# Reading the interface between a nanobody and a DUF4129 protein

The target is a DUF4129 domain-containing protein from Chryseobacterium, possibly just one domain of it.

Target sequence: MKFEKSGDFRSAVRYQFLFVLKKLSDKKLITWNPEKTNKDYVAELQTSHLKNAFYDLSYIFDYVWYGEFTIDEESYIKFKNQYQSFKA

Starting nanobody: QVQLVESGGGLVQAGGSLRLSCAASGSISSIYSMGWYRQAPGKERELVAAIILSFGVAYYADSVKGRFTISRDNAKNTVYLQMNSLKPEDTAVYYCAALREKFRVDYWGQGTQVTVSS

Modelled complex:
Amino acid sequence: MKFEKSGDFRSAVRYQFLFVLKKLSDKKLITWNPEKTNKDYVAELQTSHLKNAFYDLSYIFDYVWYGEFTIDEESYIKFKNQYQSFKA
Amino acid sequence: QVQLVESGGGLVQAGGSLRLSCAASGSISSIYSMGWYRQAPGKERELVAAIILSFGVAYYADSVKGRFTISRDNAKNTVYLQMNSLKPEDTAVYYCAALREKFRVDYWGQGTQVTVSS
Repeated sequence: MKFEKSGDFRSAVRYQFLFVLKKLSDKKLITWNPEKTNKDYVAELQTSHLKNAFYDLSYIFDYVWYGEFTIDEESYIKFKNQYQSFKA
Repeated sequence: QVQLVESGGGLVQAGGSLRLSCAASGSISSIYSMGWYRQAPGKERELVAAIILSFGVAYYADSVKGRFTISRDNAKNTVYLQMNSLKPEDTAVYYCAALREKFRVDYWGQGTQVTVSS
């Protein structure tokens, strides 16, 4: 991913999180709606595995993208590995 | 019902290092993340660094990026803040914080003073 190579982990986090939302919506695991919050999506997910994984991703997304906090490469790798929990 | 006890603050010259510790006790199973905030005189308390306990992701304020490292001993309920390359601007009271939910600090420590002299 071009953001990962440039060290722009903030943009990389946003891109991957939006892709998670699209994947969940395409699989009918959530119903996407622009008025919903990430808390709403946690409530829609059926299994504890998906709920916990999404909660962790949304937490980091909120701080990194909206809060403009920095994550280092080690933490980004952990975030990226959590994203893989949504492979079907 | 969570108590947070900070230690490791003090006076240090610019360019020096300090390591802060925060030990958590009580009903700690409900804590989702722990972190460090700081408050300089006349300024608002600001988040410095935090770590999500379940999956180990850490994040930092831009002002401390590359100089500070937060870590946790998984066998202990203790988080550490390694502060390197300290600057006078880092002078503040540093507070340990624990959160059970996003965006809401549920527990604060009493604070430990860090003073960086030039």

The target's site combines a helical stretch (Tyr55, Asp56, Tyr59, Ile60, Asp62, Tyr63), a loop (Phe69, Thr70, Ile71) and another helix (Ser75, Lys78, Phe79, Gln82). The nanobody, or binder, meets it with all three CDR loops and some framework. Numbering is sequential along each chain, without an antibody scheme.

All structures and effects here come from computational prediction, and real binding may differ.

## Y32K + I52L + V57I

Problem: Is predicted binding preserved, improved or reduced following Y32K in CDR1 and I52L + V57I in CDR2?

Solution: Improved, and this mutant becomes the best design so far. Binder Lys32 replaces tyrosine's hydrogen bond to target Asp56 with a salt bridge, keeping target Tyr55 but leaving Tyr59. Binder Leu52 adds target Asp56 to its Tyr59 and Ile60 contacts. Binder Ile57 reaches beyond target Ile60 and Lys78 to Ile71 and Phe79. Fuller packing and charge pairing may both help, but no substitution can be credited alone.

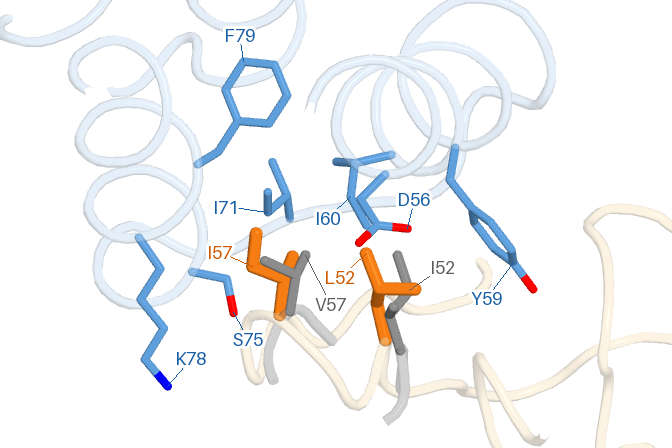
V57I and I52L near target Asp56, Ile60 and Phe79, with old side chains gray, new ones orange and target residues blue. In every panel, a dashed line is a polar contact in that particular model; the text counts only contacts that most of the models share.

## A58L

Problem: Does the CDR2 mutant A58L bind more tightly or more loosely, by prediction, than the best design so far?

Solution: Far more loosely. Binder Ala58 hydrogen-bonds through its backbone to target Ser75, whereas the leucine mutant cannot be placed reliably on the target. Such a close backbone approach may leave little room for a larger side chain.

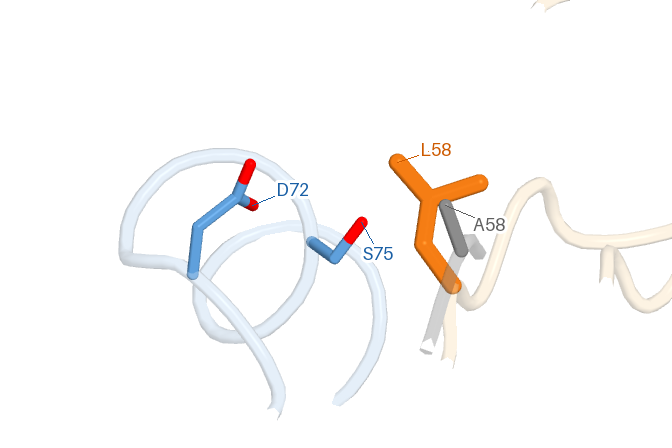
A58L laid onto the earlier design's pose, beside target Asp72 and Ser75.

## A58Y

Problem: Is A58Y expected to harm or help the complex?

Solution: To harm it greatly. The binder shifts, and Tyr58 trades alanine's bond to target Ser75 for packing and a backbone bond with Thr70. Binder Lys32 loses target Tyr55 and Asp56. Both replacements suggest that position 58 needs to stay small.

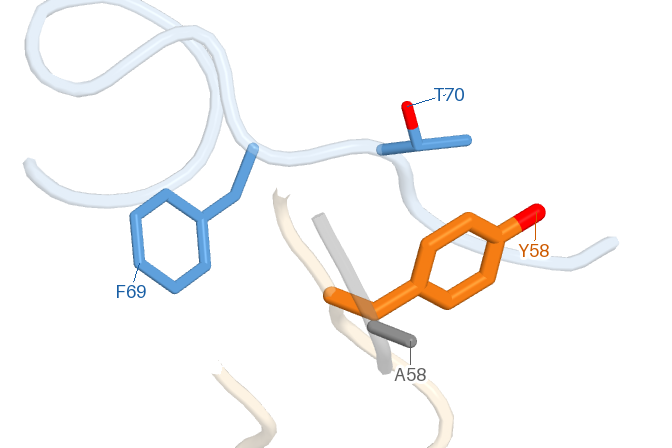
A58Y beside target Phe69 and Thr70, with the old binder laid onto the new pose.

## Y59T

Problem: Suppose Y59T is introduced into CDR2. What happens to predicted binding?

Solution: It weakens sharply. Binder Tyr59 lies against target Ile60, Tyr63 and Phe69, but with threonine no convincing complex emerges. A short, polar side chain probably cannot cover this hydrophobic patch.

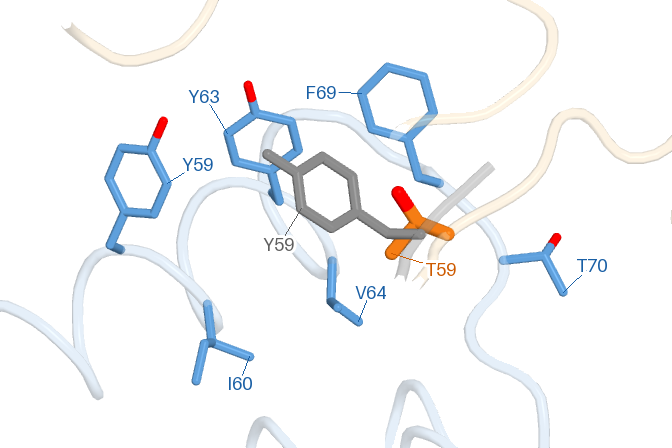
Y59T with target Ile60, Tyr63 and Phe69.

## Y59V

Problem: If the best design so far acquires Y59V, which way does modelled binding move?

Solution: Downward. Binder Val59 keeps target Tyr63 and Phe69 but misses Ile60, and the salt bridge from binder Lys32 disappears. Valine resembles threonine in shape, so its greater hydrophobicity may explain the milder loss.

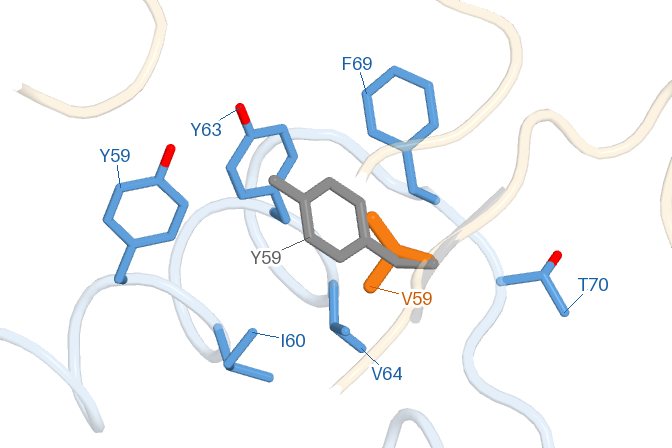
Y59V with target Ile60, Tyr63 and Phe69.

## K102P

Problem: Does K102P in CDR3 preserve, improve or reduce predicted binding?

Solution: It improves it, and the substitution is carried forward. Binder Lys102 packs against target Tyr55 and Tyr59, hydrogen-bonds to Tyr55 and Ser58, and pairs with Asp62. Proline gives up those polar links and rests against target Tyr59 and Tyr63, while binder Arg100 gains a backbone bond to target Tyr55. Proline's ring suits aromatic faces and may stiffen the loop, apparently outweighing the lost salt bridge.

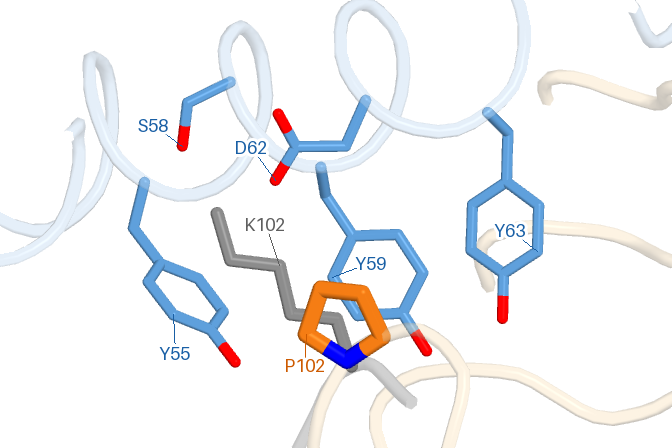
K102P among target Tyr55, Tyr59, Asp62 and Tyr63.

## L52Q + Y59V + F103I

Problem: With L52Q + Y59V in CDR2 and F103I in CDR3, is computed binding tighter or looser?

Solution: Much looser. Binder Gln52 retains only target Ile60, which binder Val59 again misses. Unlike phenylalanine, binder Ile103 touches only target Tyr63, losing Asp62, Gly67 and a backbone bond. Packing thins at all three positions, so the blame cannot be apportioned.

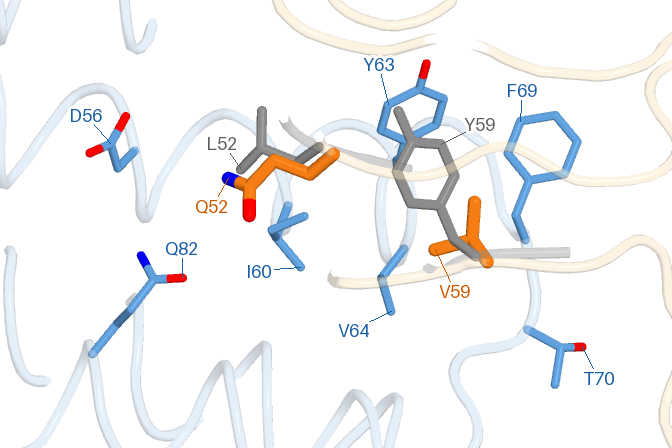
Y59V and L52Q with target Asp56, Ile60, Tyr63 and Phe69.

## K32V

Problem: Is K32V in CDR1 predicted to be harmful or helpful?

Solution: Very harmful. In the best design so far, binder Lys32 lies along target Tyr55 and Tyr59, now without its salt bridge. The valine mutant finds no dependable pose. The original tyrosine also reaches both rings, suggesting that length matters here.

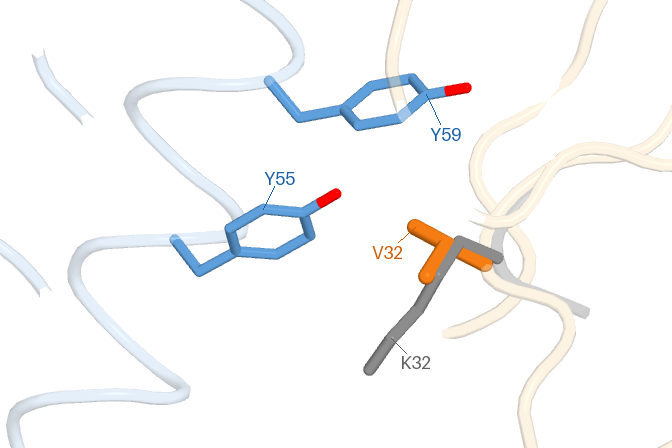
K32V beside target Tyr55 and Tyr59.

## F55L

Problem: Suppose CDR2 receives F55L. What is expected of binding?

Solution: It likely improves, and this mutant is the new best design so far. Binder Leu55 touches target Asp56 and Gln82, just as phenylalanine does, so the contacts do not explain the gain.

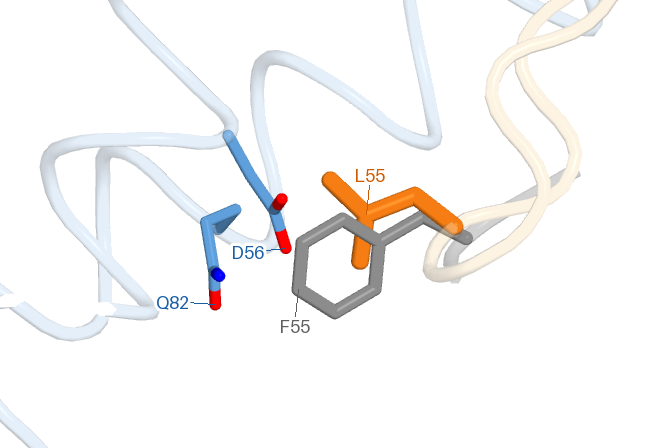
F55L beside target Asp56 and Gln82.

## E101W

Problem: If CDR3 acquires E101W, in which direction does predicted binding go?

Solution: Down. Binder Glu101 forms a salt bridge with target Lys39, while tryptophan packs against target Lys39, Val42 and Tyr55. The added surface apparently fails to repay the lost charge pair.

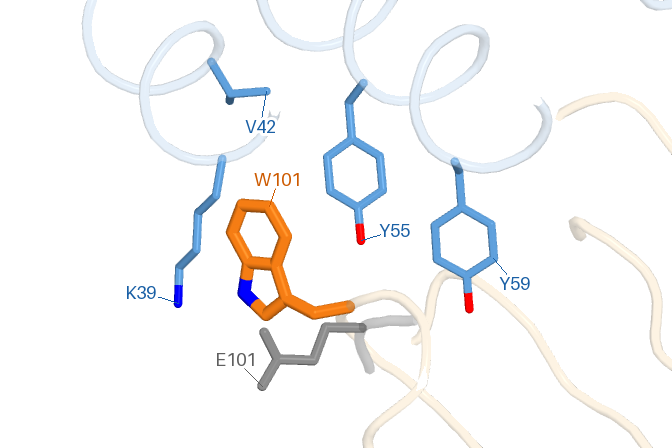
E101W near target Lys39, Val42 and Tyr55.

## Y59S + L99W + E101H

Problem: Is modelled binding preserved, improved or reduced by Y59S in CDR2 and L99W + E101H in CDR3?

Solution: Greatly reduced, and the binder settles differently. Its Ser59 hydrogen-bonds to target Tyr63 and touches Phe69 but loses Ile60. Binder Trp99, like leucine, only grazes the target, and binder His101 exchanges the bridge to target Lys39 for contact with Tyr55. The losses at 59 and 101 echo earlier mutants, though neither is isolated here.

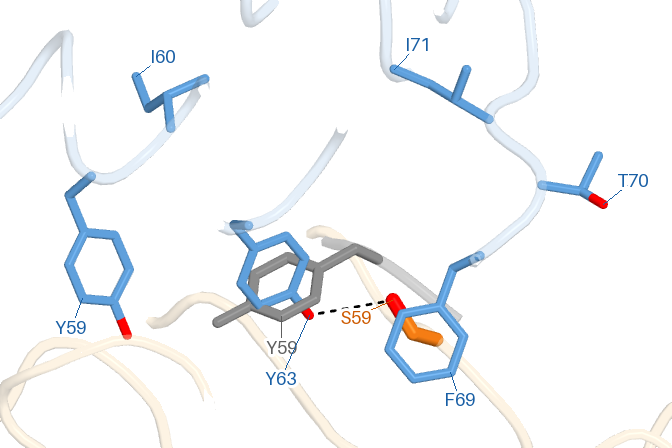
Y59S with target Ile60, Tyr63 and Phe69.

## L52F + E101P + F103E

Problem: Is the mutant with L52F in CDR2 and E101P + F103E in CDR3 predicted to bind more tightly or more loosely?

Solution: Far more loosely, with no trustworthy pose to inspect. Binder Phe52 may crowd target Tyr59 and Ile60, binder Pro101 cannot pair with target Lys39, and binder Glu103 could repel target Asp62. Any of these might contribute.

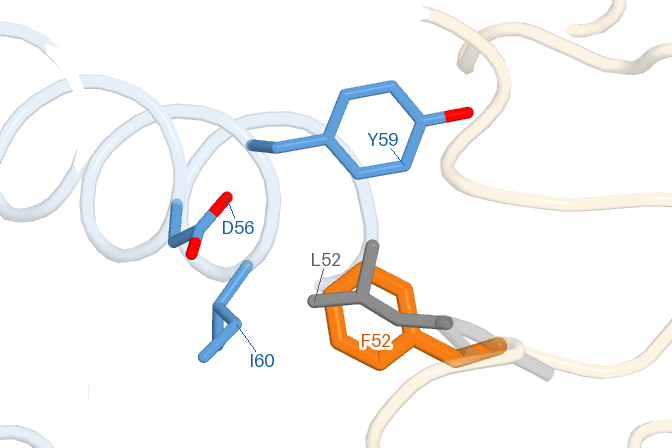
L52F near target Asp56, Tyr59 and Ile60.

## Y59N

Problem: Does Y59N harm or help the modelled complex?

Solution: It harms it severely. Of tyrosine's partners, binder Asn59 keeps only target Phe69, and binder Leu47 in the framework loses target Tyr63. The bridge from binder Lys32 to target Asp56 returns, but seemingly cannot offset a small polar residue on the hydrophobic patch.

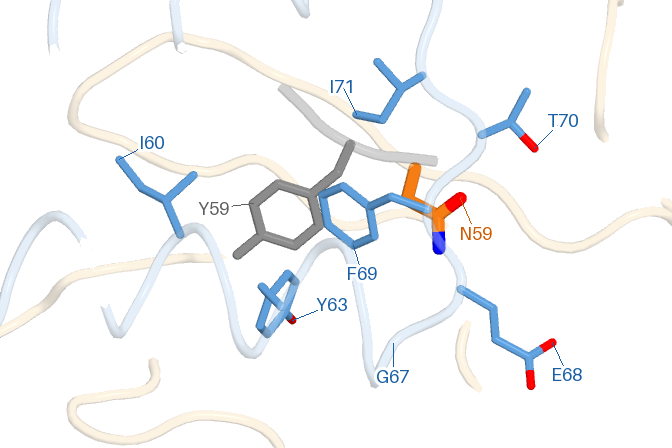
Y59N with target Ile60, Tyr63 and Phe69.

## F103Y

Problem: Suppose F103Y is introduced into CDR3. What happens to predicted binding?

Solution: Probably little changes, and phenylalanine stays. Binder Tyr103 preserves the packing on target Asp62 and Tyr63 and the backbone bond to Tyr63. It loses target Gly67 and adds a hydrogen bond to the Asp62 backbone. The shared ring seems to be what counts.

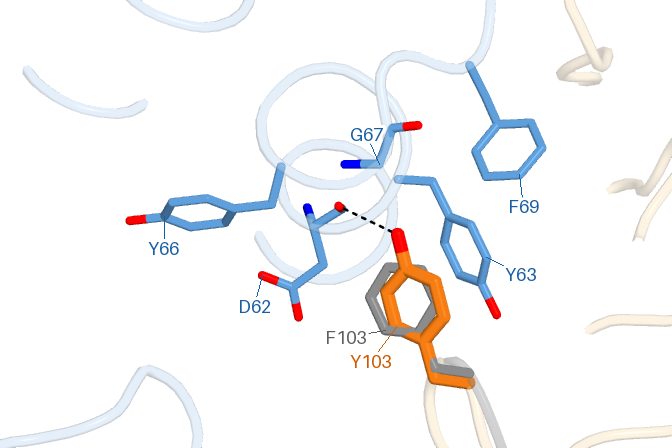
F103Y near target Asp62, Tyr63 and Gly67.

## L55E

Problem: If the best design so far acquires L55E in CDR2, where does computed binding move?

Solution: Downward. Binder Glu55 still touches target Gln82, but puts a negative charge beside target Asp56, where leucine simply packs. Repulsion is the likely cost.

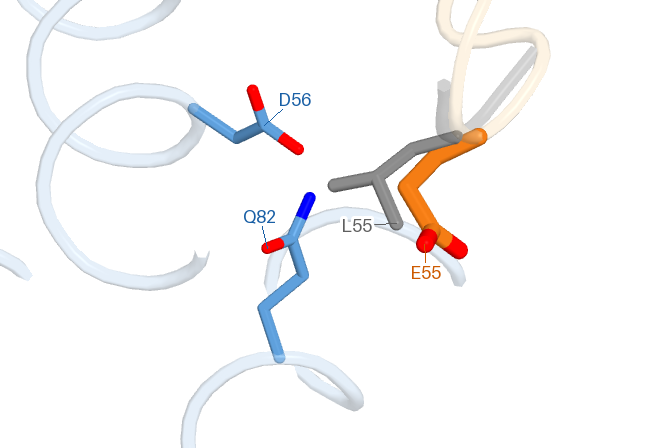
L55E beside target Asp56 and Gln82.

## L52Y + S54G + Y59P

Problem: Is predicted binding preserved, improved or reduced following L52Y + S54G + Y59P, all in CDR2?

Solution: Strongly reduced. Binder Tyr52 keeps leucine's partners and adds a hydrogen bond to target Asp56, while binder Gly54 forfeits serine's bond to that residue. Binder Pro59 touches target Tyr63 and Phe69 but not Ile60. Losing the ring at 59 is a plausible cause, though the other substitutions may contribute.

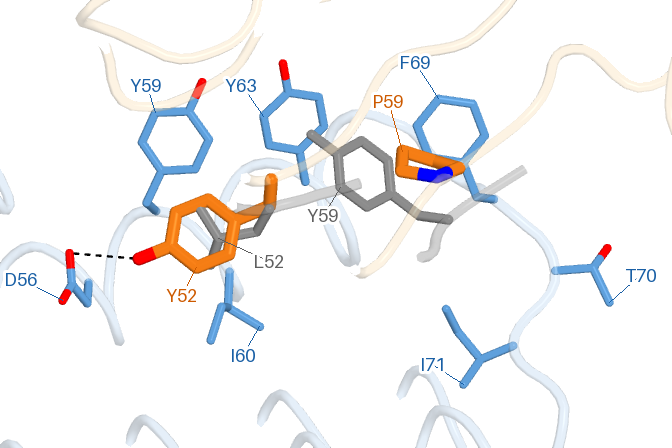
Y59P and L52Y with target Asp56, Ile60, Tyr63 and Phe69.

## F103I

Problem: Does F103I alone make predicted binding tighter or looser?

Solution: Much looser. Binder Ile103 keeps its packing and backbone bond with target Tyr63 but loses Asp62 and Gly67. Nearby, binder Arg100 loses its bond to target Tyr55, and binder Pro102 leaves target Tyr63. Since tyrosine is tolerated, a flat ring probably supports CDR3 in a way that branched isoleucine cannot.

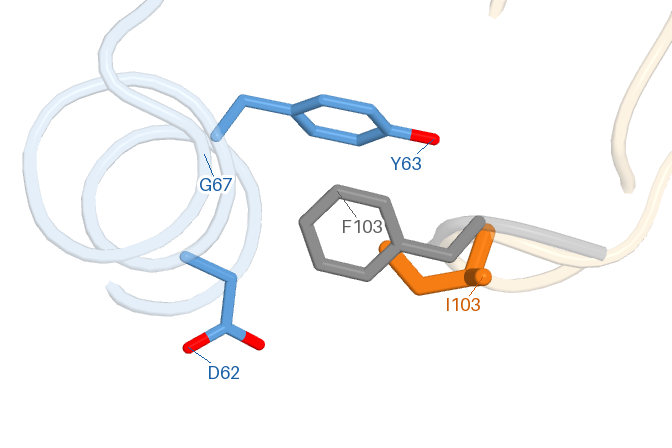
F103I near target Asp62, Tyr63 and Gly67.

## What the target wants

The best design overall carries Y32K + I52L + V57I + F55L + K102P. It is predicted to bind far better than the starting nanobody, with a confidently modelled interface.

Final sequence: QVQLVESGGGLVQAGGSLRLSCAASGSISSIKSMGWYRQAPGKERELVAAILLSLGIAYYADSVKGRFTISRDNAKNTVYLQMNSLKPEDTAVYYCAALREPFRVDYWGQGTQVTVSS

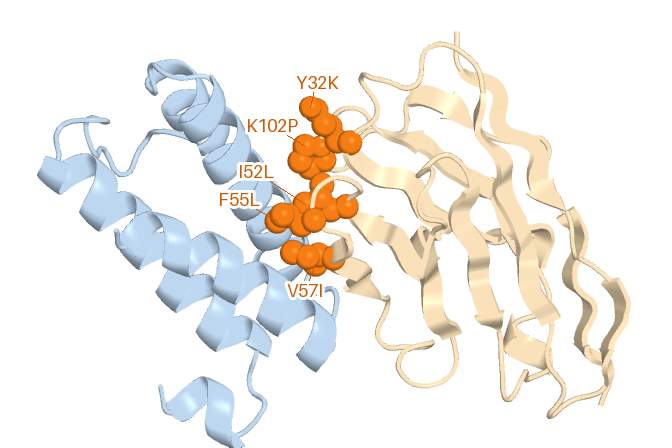
The final complex, with the target pale blue, the binder pale orange and side chains differing from the start as orange spheres.

The predictions favor aromatic rings at two binder positions: Tyr59, over target Ile60, Tyr63 and Phe69, and phenylalanine or tyrosine at 103, against target Asp62 and Tyr63. They also favor proline at 102 against the target's tyrosines, a long side chain at 32, small alanine at 58, leucine at 55, and glutamate at 101 opposite target Lys39. Binder Leu52 and Ile57 pack around target Ile60, though their benefit appears only in combination with Lys32.

The changes to avoid, by the same predictions, are shrinking binder positions 32 or 59, enlarging 58, removing the ring at 103, trading the charge at 101 for bulk, and placing an acid at 55 beside target Asp56.